# Substitutions in a minibinder against a Streptomyces 4'-phosphopantetheinyl transferase family protein

Target sequence: MHFSVSRSADLCLLAFARAAVGVDVERWAAPEVVADVGESLHPLERAALDACPPVRRPAAFARVWTRKEAYLKGLGTGLGRAPHLDHLGISTYGARPVPGWAVSDVAAGVGYAAAVVVAERH

Starting binder, 68 residues: DRRPERVAREVMKIINDGDARGETAAEIVAKVKAAVAQYPGVKADVISADEENLPWVVIINLSVPDPN

Folding the sequences together gives this model.
Amino acid sequence: MHFSVSRSADLCLLAFARAAVGVDVERWAAPEVVADVGESLHPLERAALDACPPVRRPAAFARVWTRKEAYLKGLGTGLGRAPHLDHLGISTYGARPVPGWAVSDVAAGVGYAAAVVVAERH
Amino acid sequence: DRRPERVAREVMKIINDGDARGETAAEIVAKVKAAVAQYPGVKADVISADEENLPWVVIINLSVPDPN
Repeated sequence: MHFSVSRSADLCLLAFARAAVGVDVERWAAPEVVADVGESLHPLERAALDACPPVRRPAAFARVWTRKEAYLKGLGTGLGRAPHLDHLGISTYGARPVPGWAVSDVAAGVGYAAAVVVAERH
Repeated sequence: DRRPERVAREVMKIINDGDARGETAAEIVAKVKAAVAQYPGVKADVISADEENLPWVVIINLSVPDPN
């Protein structure tokens, strides 16, 4: 059994699967943090975030960031893979496809974003 | 407050023990939900990306104050 754990504020998420798995939960950040950390995103994710109305940017950032963090956890690289290398997208309709992995948003409640990523069987 | 750590340890123990015993995913999740139900303001939600198996996500919400 594979496990991943993430804690943010009052939430703790535990994910488990029979394949490599990653999970991330993030409380929405202040706009200053969104701007600073957003510089680490894939160029197309950053452009999409910049096009987003300011009132929606904290949610959109948390959505793409949790997808990316869950993916990096599932890969098991630790800090070895840079966040700008992968394009997971900010769409509320789902993550952009990532070959070899299933990326799903997790409903964690108002003020949070969460995602789970699991390795696909071949 | 050590309640978050205690709940997390109990949940992980249930999952590890169930896996070692060859319990199904559904059996493990049922035990997790039963254990979490004993803590006020804690809930377990299950989200499956695969209709039959995995992954599952257990959401432990610790925002509700202990009534004592």

The site is a largely hydrophobic stretch of the target's β-strands and their adjoining loops. Binder strand 2 pairs through backbone hydrogen bonds with target Cys12, Leu14 and Phe16, while binder helix 1 lies against target Phe3, Leu14 and Phe16. All structures and binding effects are computed, and none of these binders has been made or assayed. Each design is compared with the reference, the best design up to that point.

## Helix 1 and the paired strand

Design 1 introduces I15W/D19E/I60T into the starting binder. Ile15 packs on target Phe3 and Phe16, Asp19 hydrogen-bonds to the backbone of target Met1, and Ile60 pairs with and packs on target Cys12. The design is predicted to bind much more tightly and becomes the reference. Trp15 rests on target Met1, Glu19 forms a salt bridge with target Arg18, and Thr60 keeps the backbone pairing. Helix contacts also rearrange, so the gain cannot be assigned to one substitution.

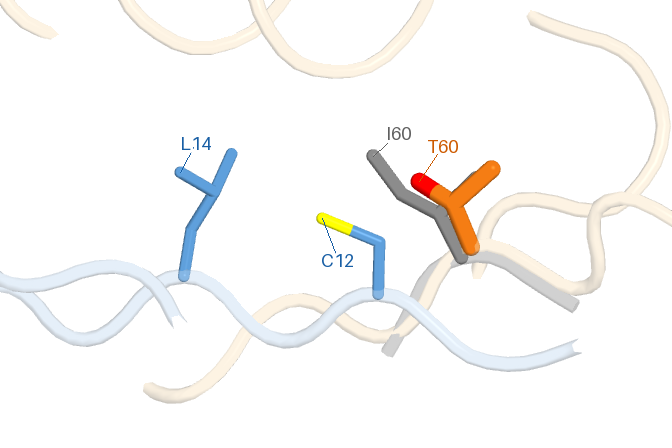
I60T beside target Cys12 and Leu14, with the old side chain in gray, the new one in orange and target residues in blue. Throughout, dashed lines are the polar contacts of just the one model drawn; the text follows the consensus of the predictions, so the two can differ.

Design 2 carries L54F/V57Y/S63I. Leu54 contacts target Arg18, Val57 sits against target Leu13, Val106 and Val116, and Ser63 touches target Asp10. The predicted effect is strongly negative. The pose shifts: Phe54 finds no stable partner, Tyr57 moves to target Phe16, Ile63 spreads across target Asp10 to Cys12, and the backbone bond to target Phe16 disappears. Tyrosine may be too large for the valine's place.

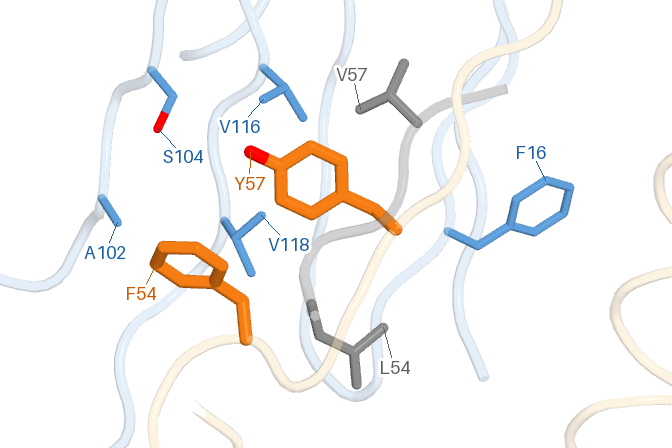
V57Y and L54F near target Phe16, Val116 and Val118, with the old binder superposed on the new pose.

In design 3, W56N/I59E replaces a tryptophan whose backbone pairs with target Phe16 and an isoleucine lying on target Leu13. Binding is predicted to be far weaker. Both new residues only graze the target, and binder Val57 loses target Leu13 and Val106. Asparagine's low strand propensity and a charge beside a hydrophobic patch could each contribute.

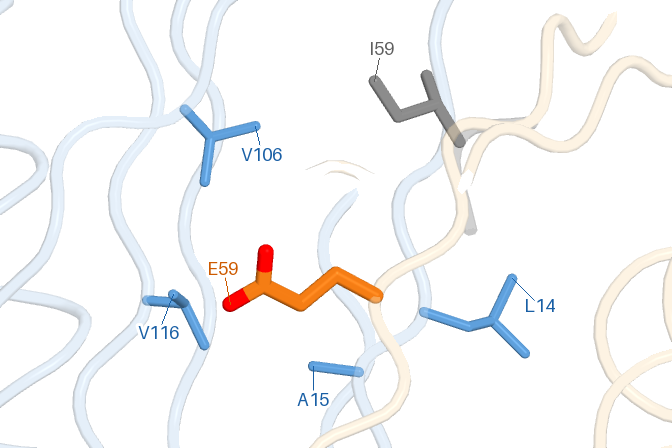
I59E near target Leu14, Ala15 and Val106, with the old binder overlaid on the new pose.

Design 4 makes the single substitution M12K, where methionine contacts target Met1, Phe3 and Phe16. It is predicted to bind much more weakly. Lys12 retains target Met1 and Phe3, but both it and binder Val58 lose target Phe16. In this background, lysine appears to disrupt packing around that ring.

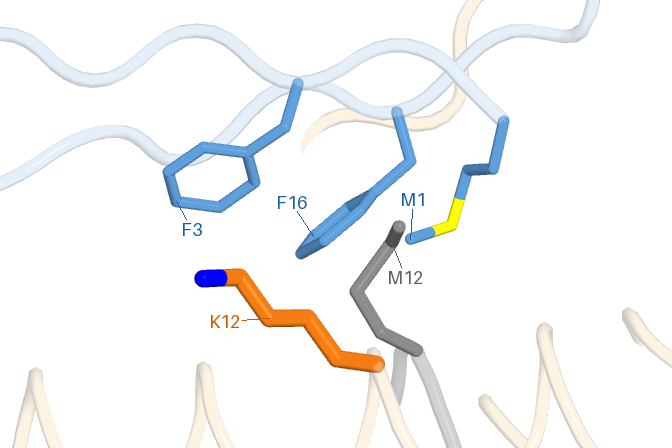
M12K with target Met1, Phe3 and Phe16.

Design 5 combines A8H/I47V/V57I. Ala8 touches target Leu14, and Ile47 and Val57 share target Val106 and Val116, with Val57 also reaching target Leu13. The predicted effect is large and negative. His8 meets target Phe3 and Phe16, Val47 keeps its partners, and Ile57 adds target Ala15. Binder Met12 and Val58 lose their contacts with target Phe3 and Phe16, respectively, suggesting that added bulk displaces existing packing.

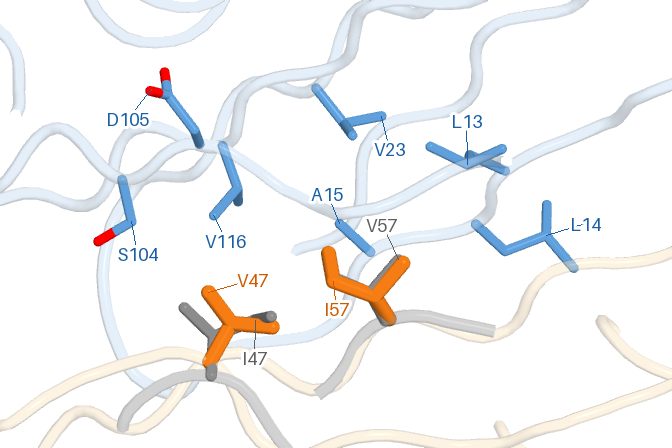
V57I and I47V near target Leu13, Ala15 and Val116.

## Along strand 2 and the opposing helix face

Design 6, L54F/T60G, alters the leucine on target Arg18 and the threonine paired with target Cys12. Much weaker binding is predicted. Both contacts survive, but binder Val58, Asn61 and Leu62 lose packing on target Phe16, Leu11 and Asp10, respectively. Glycine may loosen the strand, although its effect cannot be separated from that of phenylalanine.

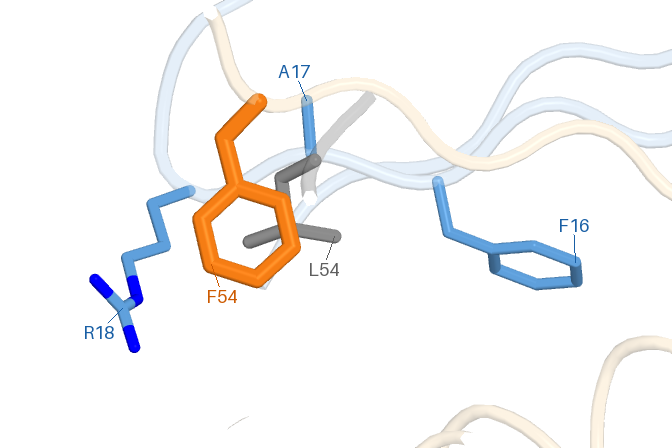
L54F beside target Phe16, Ala17 and Arg18.

Design 7 contains only W56I, at the residue whose backbone pairs with target Phe16. It is predicted to bind more tightly and is adopted as the reference. Ile56 preserves the pairing, binder Trp15 gains target Phe16 and Ala17, and the backbone of binder Glu52 bonds to target Arg18. A smaller, β-branched side chain probably favors the strand while leaving room for Trp15.

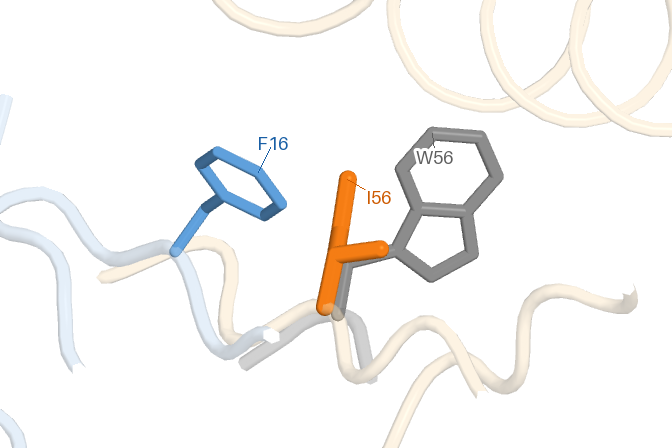
W56I next to target Phe16.

Design 8 introduces A8G/E19Y. Ala8 now packs on target Phe3 and Leu14, and Glu19 makes the salt bridge to target Arg18. Predicted binding is essentially unchanged, so the reference stays. Gly8 makes only marginal contact, while Tyr19 packs on the arginine. The salt bridge seems dispensable, perhaps because such pairs compete with water.

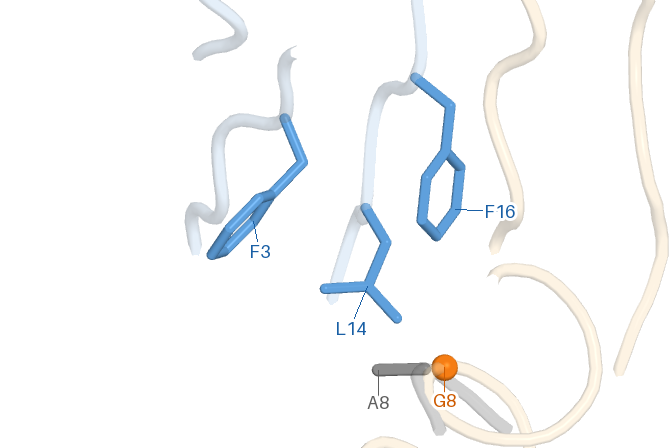
A8G near target Phe3, Leu14 and Phe16.

In design 9, E19Q/P55T changes the same glutamate and a proline resting on target Val118. The predicted effect is positive, and both substitutions pass into the reference. Gln19 scarcely reaches target Arg18, while Thr55 contacts target Ala17 as well as Val118. Binder Leu54 now pairs with the backbone of target Arg18, replacing bonds from binder Glu52 and Asn53. Removing proline may regularize the strand, though neither substitution is tested alone.

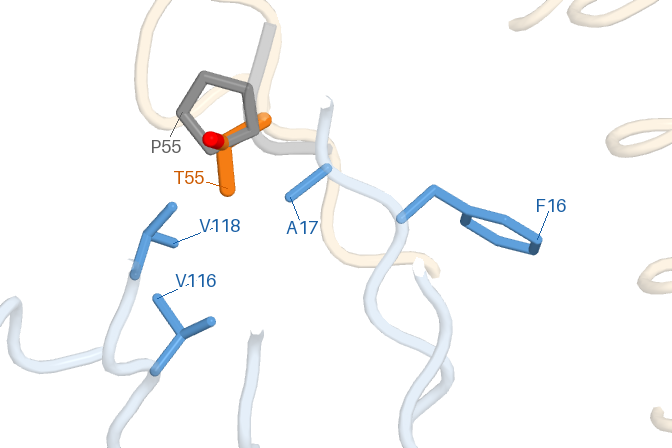
P55T among target Ala17, Val116 and Val118.

Design 10 applies V11T to a helix residue touching target Phe16. The predicted effect is neutral, and valine is retained. Threonine makes the same contact, plausibly because the two side chains have similar shapes.

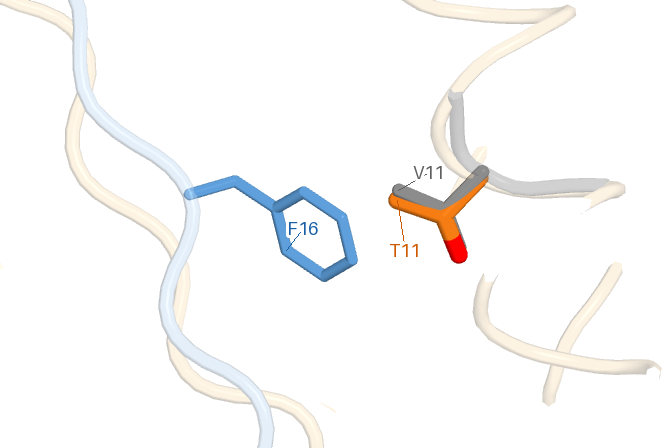
V11T beside target Phe16.

## Strand 1, the loops and the hydrophobic patches

Design 11 carries K43R/T55V/I59G. Lys43 grazes target Ala107, Thr55 contacts target Ala17 and Val118, and Ile59 lies on target Leu13. This design is predicted to bind more weakly. Arg43 has no persistent contact, Val55 keeps only target Val118, and Gly59 hardly meets the target. Lost hydrophobic packing is a likely contributor.

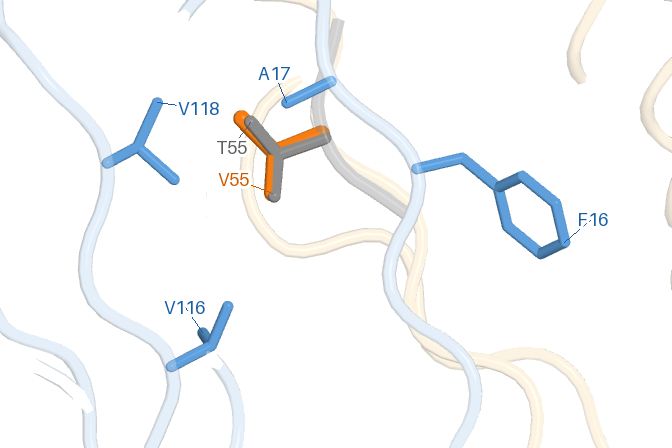
T55V near target Ala17, Val116 and Val118.

Design 12 combines M12K/I47P/L62N. Met12 contacts target Met1, Phe3 and Phe16, Ile47 touches target Val116, and Leu62 pairs with and packs on target Asp10. Little change in binding is predicted, and the reference stands. All these contacts persist, and binder Glu5 gains a salt bridge to target Arg7. Unlike in design 4, Lys12 keeps target Phe16, so its cost may depend on the surrounding packing or be offset here by the other substitutions.

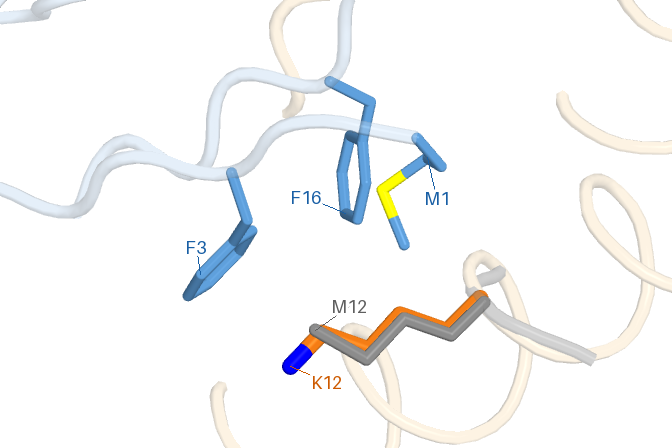
M12K against target Met1, Phe3 and Phe16.

Design 13, D45S/L62M, changes an aspartate at the fringe of target Val106 and Ala107, together with the leucine on target Asp10. It is predicted to bind about as tightly as the reference and is not carried forward. Ser45 makes no steady contact, while Met62 preserves both packing and backbone pairing. Position 62 apparently relies on its backbone more than its side chain.

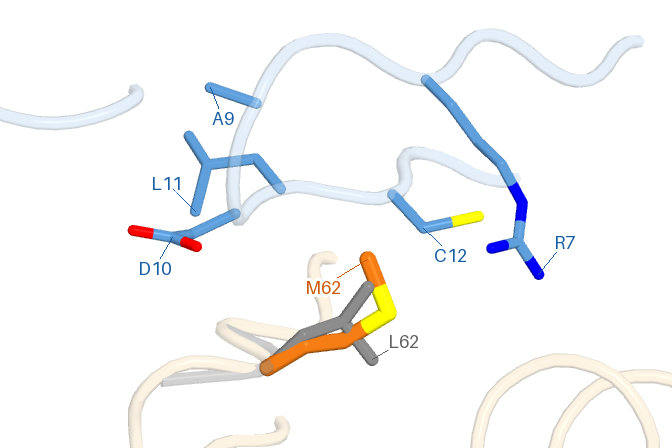
L62M near target Asp10, Leu11 and Cys12.

Design 14 introduces K43R/L54F/I59L. Lys43 lies just within reach of target Ala107, Leu54 pairs with and packs on target Arg18, and Ile59 contacts target Leu13. The predicted effect is negative. Arg43 bonds to the backbone of target Ala107, and Leu59 adds target Leu11 and Ala108, but Phe54 loses the backbone pairing. That loss may outweigh the additions, although it does not explain design 6, where there was no such bond to lose.

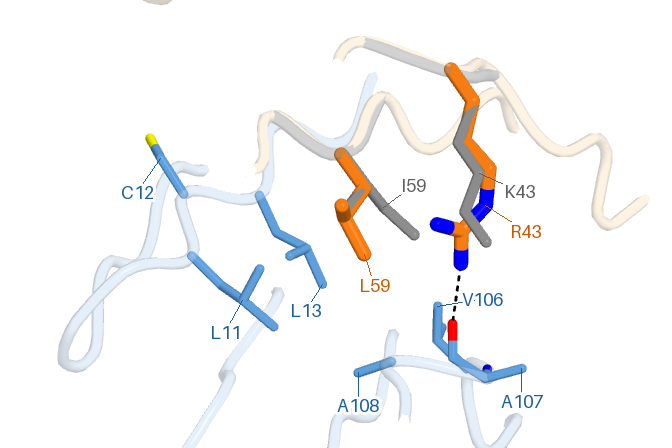
I59L and K43R near target Leu11, Leu13, Ala107 and Ala108.

In design 15, V11I/I59F enlarges the residues on target Phe16 and Leu13, respectively. Predicted binding stays about level, leaving the reference in place. Ile11 keeps its partner and Phe59 extends to target Val106, Ala107 and Ala108, while binder Thr55 loses target Ala17. There seems to be room for a ring at position 59, without an evident benefit.

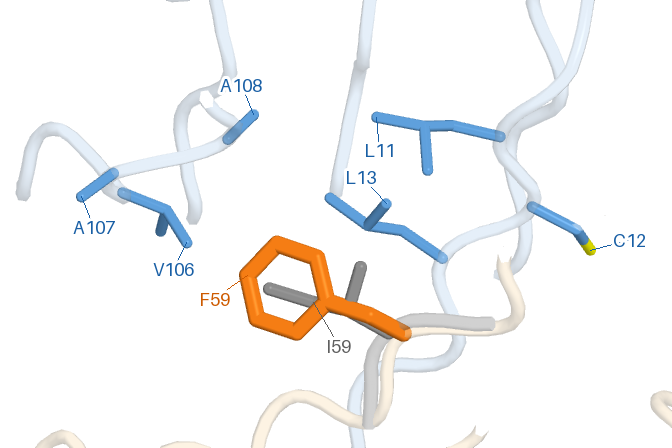
I59F with target Leu13, Val106, Ala107 and Ala108.

Design 16 carries E51D/V58L. Glu51 brushes target Arg18, and Val58 pairs with target Leu14 and packs on target Phe16. No appreciable effect on binding is predicted, and the reference is kept. Both replacements reproduce the earlier contacts, consistent with their conservative chemistry.

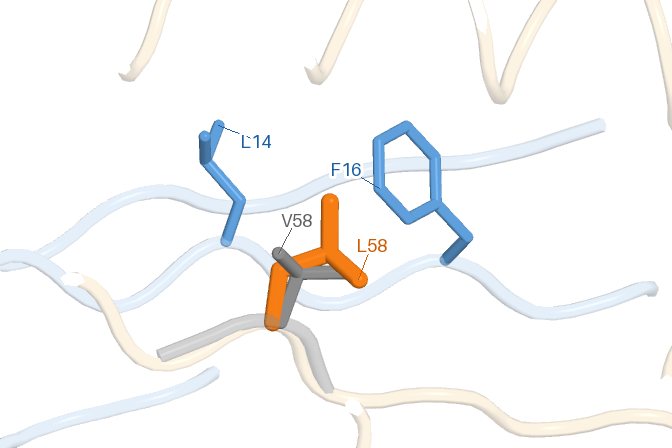
V58L beside target Leu14 and Phe16.

## The resulting interface

Design 9 is the best overall, differing from the start by I15W/D19Q/P55T/W56I/I60T. It is predicted to bind much more tightly than the starting binder, with a confidently modelled interface.

Final sequence: DRRPERVAREVMKIWNDGQARGETAAEIVAKVKAAVAQYPGVKADVISADEENLTIVVITNLSVPDPN

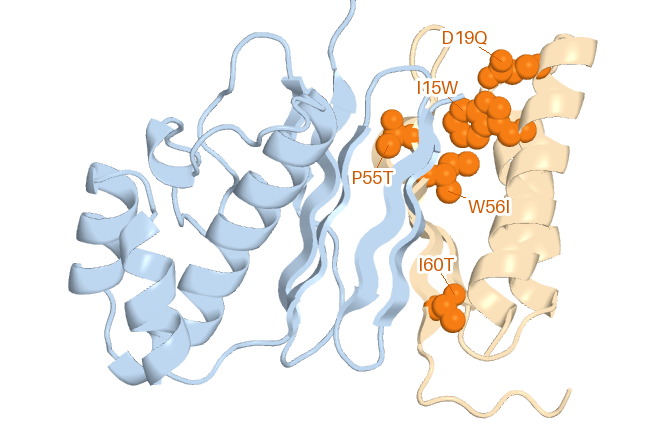
The final complex, with the target in pale blue, the binder in pale orange and side chains that differ from the start as orange spheres.

The predictions favor a continuous binder strand, with positions 54, 56, 58, 60 and 62 pairing with target Arg18, Phe16, Leu14, Cys12 and Asp10. β-Branched residues suit this strand. Isoleucine at 56 is the only improvement shown in isolation, while threonines at 55 and 60 appear in improved combinations. Val57 and a hydrophobic residue at 59 cover the patch around target Leu13, and binder Met12 and Trp15 enclose target Phe16 from the helix. Binder positions 11, 19 and 62 accept varied side chains, and no salt bridge seems necessary at 19.

The predictions disfavor designs with phenylalanine at 54, asparagine at 56, larger residues at 57, glutamate at 59, or glycine at 59 or 60, although each appears only alongside other substitutions. Lysine at 12 is a context-dependent risk. Overall, the modelled target favors intact strand pairing and well-fitted hydrophobic side chains over added bulk.